Mutating a minibinder against a Brachyspira HicB family antitoxin

The target, a type II toxin-antitoxin system HicB family antitoxin from Brachyspira: MNKKFFAYIEYDKETDVYVGYIPSIAGAHTQADTLEELYIKLKEVLDLCLEEMDSDEINTIPEFVKIEEIELV

The starting minibinder, 74 residues long: MEPSDAEVRAIRLLKKIVRILSLLADTAKQIERRAEAVKERGEDPRDDPTIRDALASVAMLKKELRKSIKELAQ

Predicted complex (target, then binder):
């Protein structure tokens, strides 16, 4: 599959790991000690998620538009 | 000697199963660590969104594992 996905990458200070997930795909969530390891693991988990999805589920994945900063006064 | 098509398929499925088990083990260990941290704060791990999201990944991985084992047995 040659489709691009966007992940949120967070640092969990309580357990000292990086956490990565794709909000549009349930189950596309993993963790690792380094960002390099996280990318590899998240790509593997994403591949498995997509394998579990049928064509109807894949067709309902929301299209990414943008990430926007919202400032509150 | 070249492996048969059935041998190639079985090796592929076994490698996939090993990879899924590794991902499950890593995630289960992280859930345990996160739950301990949440409990140390005096909070209920059952209400933690990070644990909930990790469990969704566990559920998906379990389904993939069951499918791969069933496919191997055929």
């Amino acid at each position: 599959m040659n489709k691009k996905f966007f992940a949120y990458i967070e640092y969990d200070k309580e357990t000292d790991v990086y956490v990565g997930y794709i909000p549009s795909i349930a189950g596309a969530h993993t963790q690792a000690d380094t960002l390099e390891e996280l990318y590899i693991k998240l790509k593997e988990v994403l591949d498995l998620c997509l394998e579990e999805m049928d064509s109807d589920e894949i067709n309902t994945i929301p299209e990414f538009v943008k990430i926007e900063e919202i400032e509150l006064v | 000697m070249e492996p048969s098509d059935a041998e190639v398929r079985a090796i592929r499925l076994l490698k996939k199963i090993v990879r899924i088990l590794s991902l499950l083990a890593d995630t289960a260990k992280q859930i345990e660590r996160r739950a301990e941290a949440v409990k140390e704060r005096g909070e209920d791990p059952r209400d933690d969104p990070t644990i909930r999201d990790a469990l969704a990944s566990v559920a998906m991985l379990k389904k993939e594992l069951r499918k791969s084992i069933k496919e191997l047995a055929q």

The site is largely acidic. On its helical side, target Glu44, Glu51 and Glu52 accompany Lys41 and a nonpolar patch of Val45, Leu48 and Cys49. The target's strands and loops add Asp12, Glu14, Thr15, Gly27, His29 and Gln31. Two binder helices cover this surface.

Every structure and outcome here is computed rather than measured. Each step mutates the incumbent, meaning the best binder so far.

For step 1, consider p.Lys16Tyr with p.Ala37Arg. Predicted affinity falls far below that of the starting design. In binder helix 1, Lys16 makes a salt bridge with target Glu51, and Ala37 rests against target Glu14. Tyrosine gives up the charge and arginine adds bulk at a close contact. Either might hurt, but the variant cannot be placed reliably on the target.

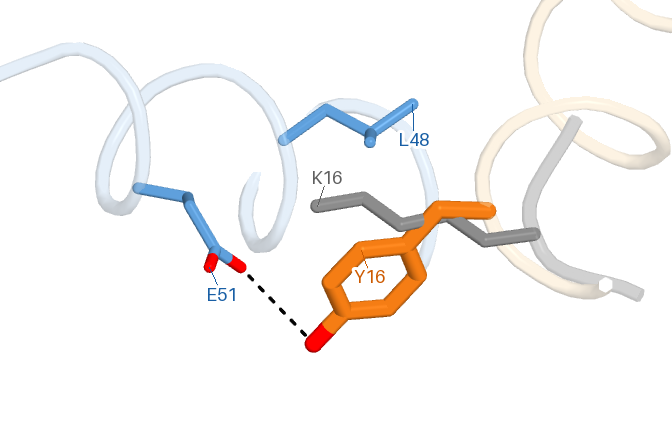
The p.Lys16Tyr site with target Leu48 and Glu51, showing the old side chain in gray, the new in orange and target residues in blue. Dashes in these pictures mark polar contacts in a single prediction; only those that persist from model to model count as bonds in the text.

After p.Arg34Asp and p.Ala54Glu in step 2, the binder shows a predicted loss in affinity. Its Arg34 pairs with target Asp12 and Glu14, whereas aspartate puts a negative charge beside Asp12, a likely source of repulsion. Position 54, in binder helix 2, only grazes target His29 either way. The hydrogen bond from binder Thr27 to target Gln31 also disappears.

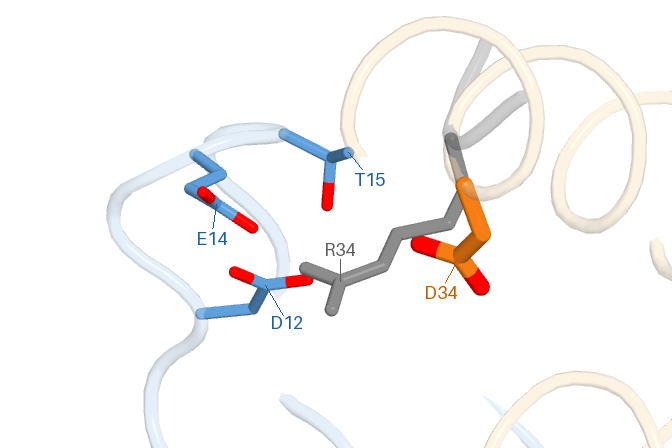
The p.Arg34Asp site with target Asp12, Glu14 and Thr15.

In step 3, the p.Ser57Val and p.Glu64Asn variant is predicted to bind far worse. In binder helix 2, Ser57 hydrogen bonds to the target backbone at Gly27 and His29, and Glu64 lies against target Leu48 and Glu52. No dependable model of the new complex emerges. Valine's lack of a hydroxyl is a plausible cause, though the asparagine may contribute.

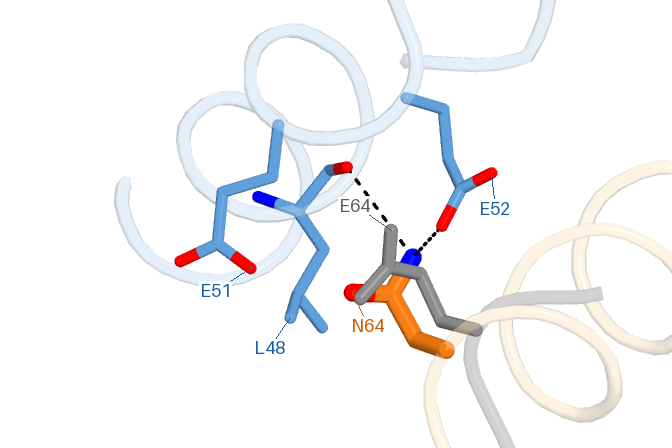
The p.Glu64Asn site with target Leu48, Glu51 and Glu52.

With p.Lys16Gln and p.Ala54Ile in step 4, modelled binding trails the incumbent's badly. Binder Gln16 hardly reaches target Glu51, so that salt bridge is gone, and Ile54 still only brushes target His29. The binder also loses the Thr27 bond to target Gln31 and the Lys67 salt bridge to target Glu52, suggesting that the damage spreads beyond the mutated positions.

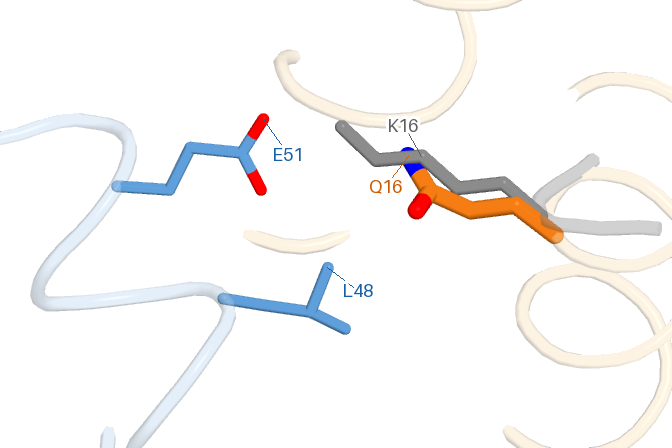
The p.Lys16Gln site with target Leu48 and Glu51.

Step 5 takes p.Thr27Arg with p.Ala54Gly. Expected affinity is sharply lowered, and the binder's placement becomes uncertain. A long arginine may not fit where binder Thr27 bonds to target Gln31, and glycine tends to destabilize a helix, so it could matter even at a position with so little target contact.

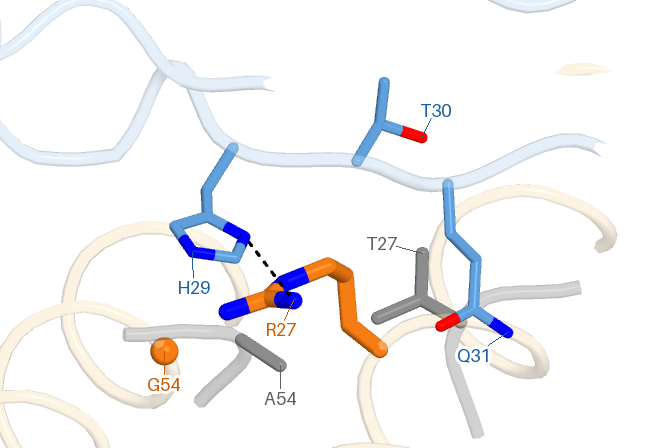
The p.Thr27Arg and p.Ala54Gly sites with target His29, Thr30 and Gln31.

After p.Ala56Phe and p.Ser57Lys in step 6, the binder shows a large computed loss in affinity. Its Ala56 skims target Gly27, while its Ser57 nestles against the target backbone. Both replacements are much larger, so crowding is a reasonable guess, but there is no trustworthy bound structure to confirm it.

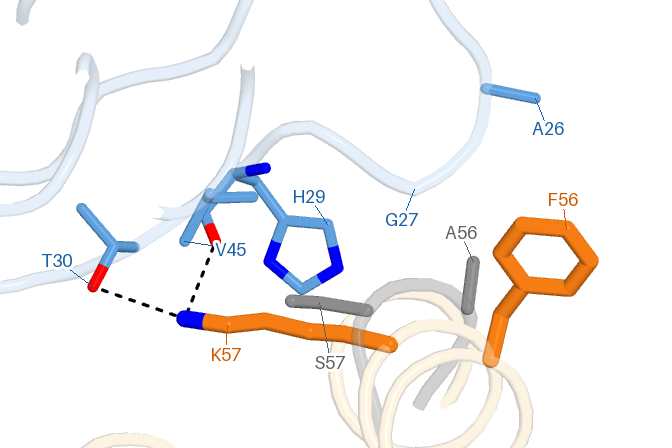
The p.Ser57Lys and p.Ala56Phe sites with target Ala26, Gly27, His29, Thr30 and Val45.

The step 7 variant, p.Leu23Pro with p.Ser57Ala, is expected to bind far worse, and its position on the target is unresolved. Binder Leu23 normally covers target Val45, and proline probably distorts helix 1 there. Alanine is small enough for binder position 57 but cannot make serine's side-chain hydrogen bonds. The two effects cannot be separated.

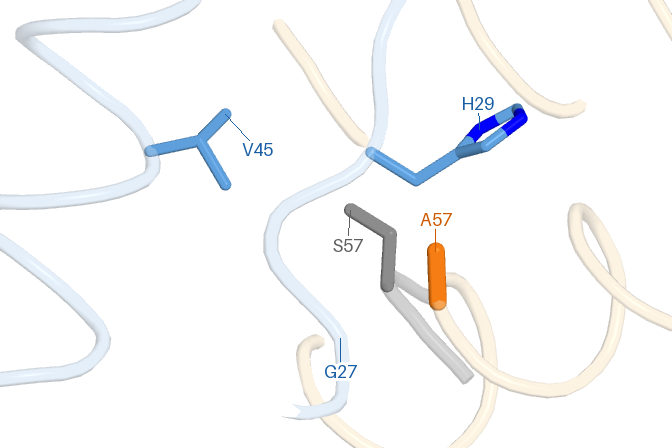
The p.Ser57Ala site with target Gly27, His29 and Val45.

With p.Lys16Gly and p.Met60Trp in step 8, predicted binding falls well behind the incumbent's. Glycine removes the charge that pairs with target Glu51. Binder Met60 fits against target Leu48 and Cys49, where a rigid indole may be harder to accommodate than flexible methionine. The new complex is too uncertain to inspect.

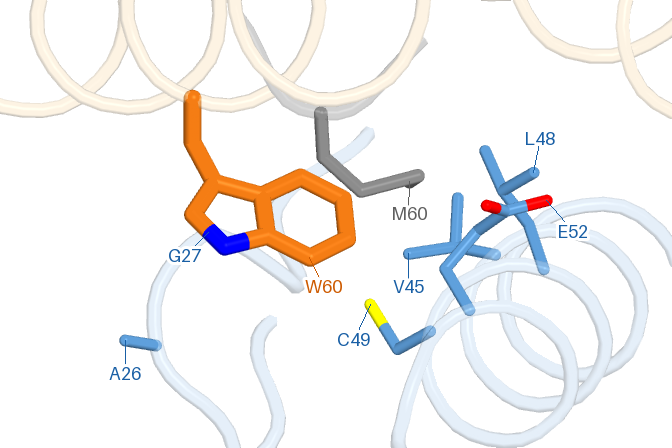
The p.Met60Trp site with target residues including Val45, Leu48 and Cys49.

For step 9, consider p.Arg33Lys with p.Arg34Lys. Predicted affinity is raised, and this variant becomes the incumbent. In binder helix 1, Lys33 keeps the hydrogen bond to the backbone of target Thr15, and Lys34 keeps the salt bridges to target Asp12 and Glu14. Both lysines and binder Gln30 now also press against Thr15, although binder Arg19 loses its packing against target Glu44. The pair seems to fit this loop more snugly while preserving charge.

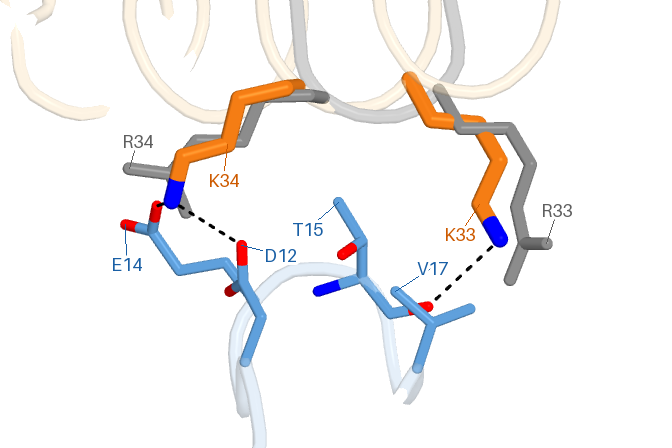
The p.Arg34Lys and p.Arg33Lys sites with target Asp12, Glu14, Thr15 and Val17.

After p.Asp53Asn and p.Ala54Ser in step 10, predicted affinity is about level with the incumbent's, and neither mutation is kept. Binder Asn53 leans on target His29 just as aspartate does, and Ser54 makes only glancing contact with target His29 and Gln31. The charge at binder position 53 appears dispensable.

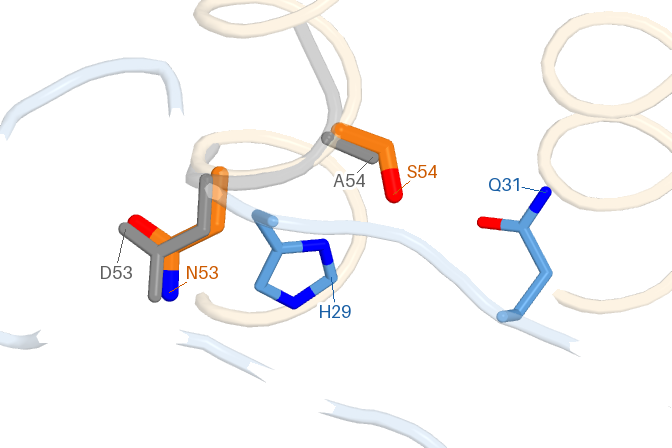
The p.Asp53Asn and p.Ala54Ser sites with target His29 and Gln31.

In step 11, the p.Ala54Arg and p.Leu61Phe variant is modelled as binding far worse. Yet binder Arg54 gains a hydrogen bond to target Gln31, and Phe61 settles onto target Val45 and Leu48, where leucine has little contact. Meanwhile binder Gln30 leaves target Thr15 for Val17, and binder Leu23 loses contact with target Lys41. The larger side chains may win their contacts by displacing more useful ones on helix 1.

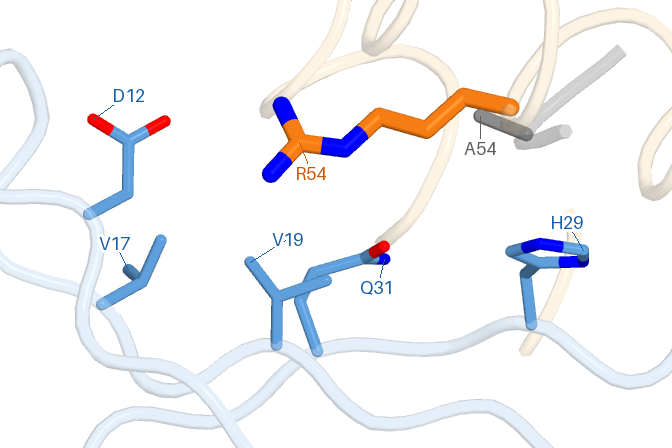
The p.Ala54Arg site with target Asp12, Val17, Val19, His29 and Gln31.

With p.Arg19His and p.Ala54Tyr in step 12, computed binding trails the incumbent's. The salt bridge from binder Arg19 to target Glu44 gives way to a hydrogen bond and packing. Binder Tyr54 reaches target His29 and Gln31, but the binder loses its Thr27 bond to Gln31 and some packing by its Leu23 and Gln30. The added contact apparently fails to cover these losses.

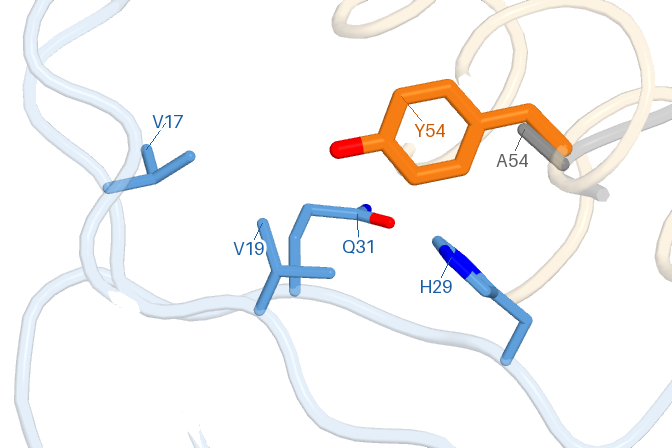
The p.Ala54Tyr site with target Val17, Val19, His29 and Gln31.

Step 13 takes p.Met60Trp with p.Lys67Leu. Predicted affinity drops steeply, leaving no reliable bound arrangement. In this incumbent, binder Lys67 only skirts target Glu51 and Glu52, so suspicion falls on tryptophan crowding target Leu48 and Cys49. Still, removing a positive charge near those glutamates could also cost something.

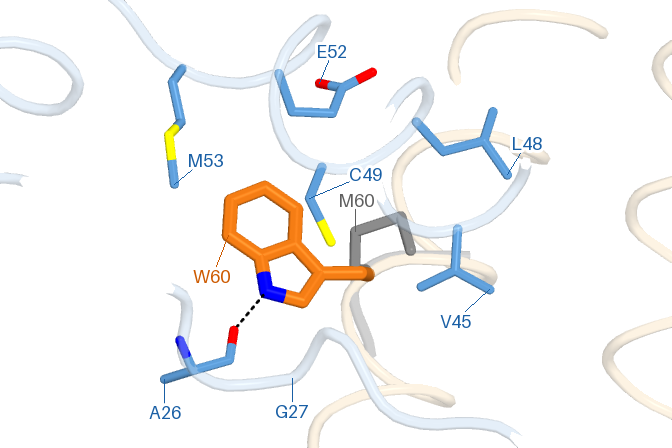
The p.Met60Trp site with target residues including Leu48, Cys49, Glu52 and Met53.

After p.Thr50Asn and p.Glu64Arg in step 14, the binder shows a predicted gain in affinity, and both mutations join the incumbent. Binder Glu64 sits near the like charges of target Glu51 and Glu52; arginine forms salt bridges with both and still lies against target Leu48. Earlier in binder helix 2, Asn50 hydrogen bonds to target His29, which threonine scarcely reaches. Turning repulsion into attraction is an appealing explanation, but the credit belongs to the pair.

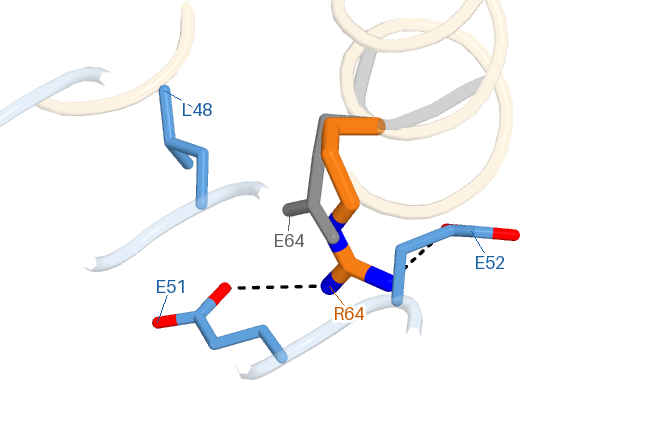
The p.Glu64Arg site with target Leu48, Glu51 and Glu52.

The step 15 variant, p.Asp26Glu with p.Gln30Tyr, is predicted to bind about as well as the incumbent, which stays. Either acid at binder position 26 pairs with target Lys41 while sitting near target Glu37. Binder Tyr30 hydrogen bonds to target Asp12 instead of Thr15 and adds packing on target Val17 and Val19. The contacts do not explain why this broader coverage brings no clear benefit.

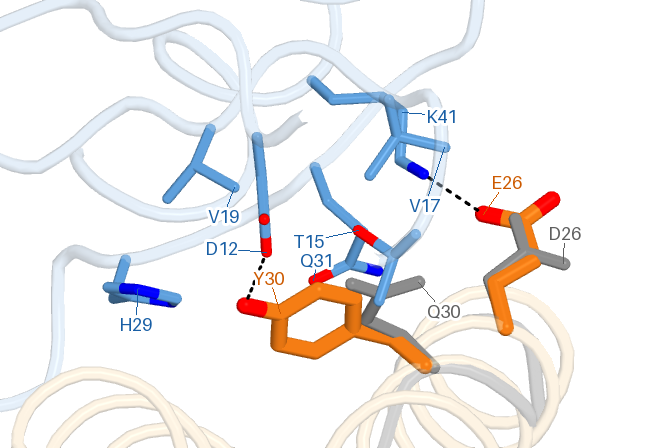
The p.Gln30Tyr and p.Asp26Glu sites with target residues including Asp12, Thr15, Val17, Val19 and Lys41.

With p.Thr27His and p.Ser57Met in step 16, modelled binding lags far behind the incumbent's. Binder His27 gives up target Gln31 to bond with the backbone of target His29 and touch target Thr30. Binder Met57 meets target Val45 but loses serine's backbone bonds, and the binder's Arg19 salt bridge to target Glu44 goes too. Short polar side chains seem better suited to this region.

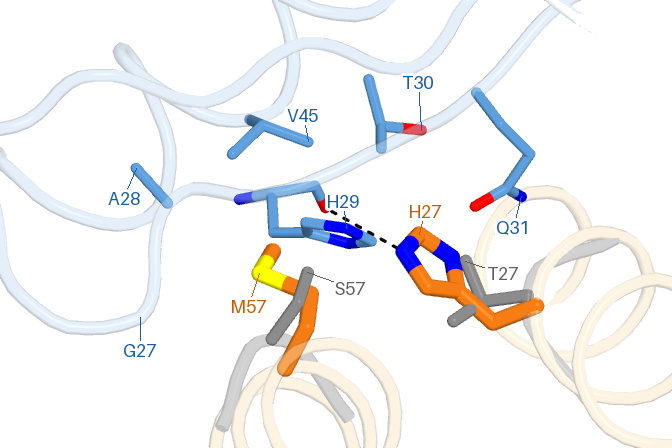
The p.Ser57Met and p.Thr27His sites with target Gly27 through Gln31 and Val45.

For step 17, consider p.Arg41Leu with p.Ala56Trp. Predicted affinity is lowered relative to the incumbent. Arg41, in binder helix 1, lies against target Glu14 and forms a salt bridge with it, whereas leucine hardly makes contact. Binder Trp56 engages target Gly27 no more than alanine does, so the lost charge pair is the likelier cause.

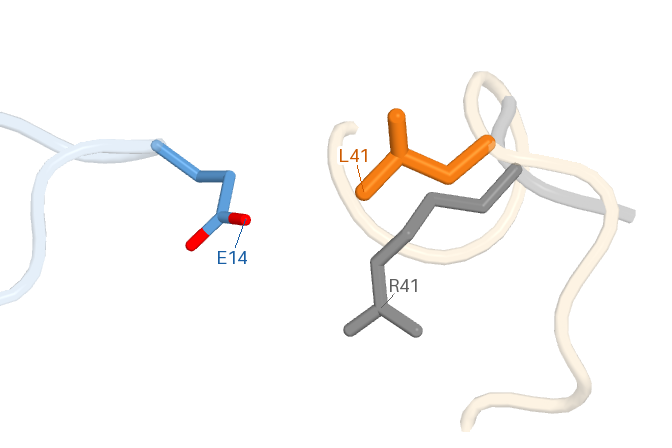
The p.Arg41Leu site with target Glu14.

The best design overall comes from step 14, carrying p.Arg33Lys, p.Arg34Lys, p.Thr50Asn and p.Glu64Arg. It is predicted to bind better than the start, and its interface is modelled with confidence.

Its sequence: MEPSDAEVRAIRLLKKIVRILSLLADTAKQIEKKAEAVKERGEDPRDDPNIRDALASVAMLKKRLRKSIKELAQ

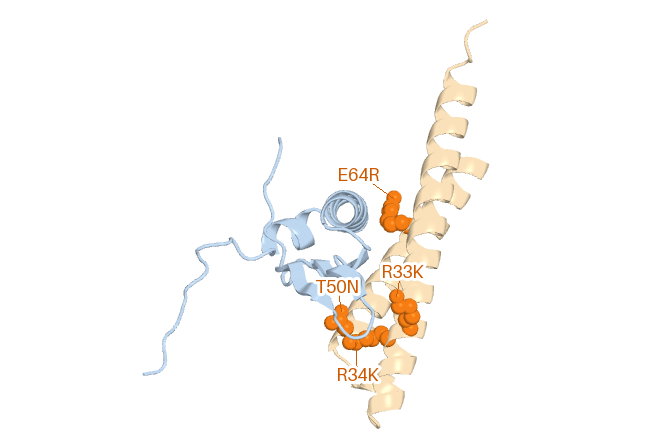
The whole final complex, with the target pale blue, the binder pale orange and side chains that differ from the start as orange spheres.

The predictions favor positive side chains facing the target's acids: binder Lys16 at target Glu51, Arg19 at target Glu44, Lys34 at target Asp12 and Glu14, Arg41 at target Glu14, and Arg64 and Lys67 around target Glu51 and Glu52. The binder's nonpolar Ile20, Leu23 and Met60 cover the target's Val45, Leu48 and Cys49 patch, and an acid at binder position 26 meets target Lys41.

Along the target's strands and loops, they favor compact hydrogen bonding groups: binder Ser57 against the backbone, Thr27 at target Gln31 and Asn50 at target His29, with binder Gln30 and Lys33 holding target Thr15. Binder positions 26, 30 and 53 appear to allow some variation.

They argue against removing the binder's positive charges, replacing its Ser57 or Thr27, adding large side chains at its positions 54, 60 or 61, and putting proline or glycine in its helices. Because every step changes two residues, each of these single-position preferences remains an inference.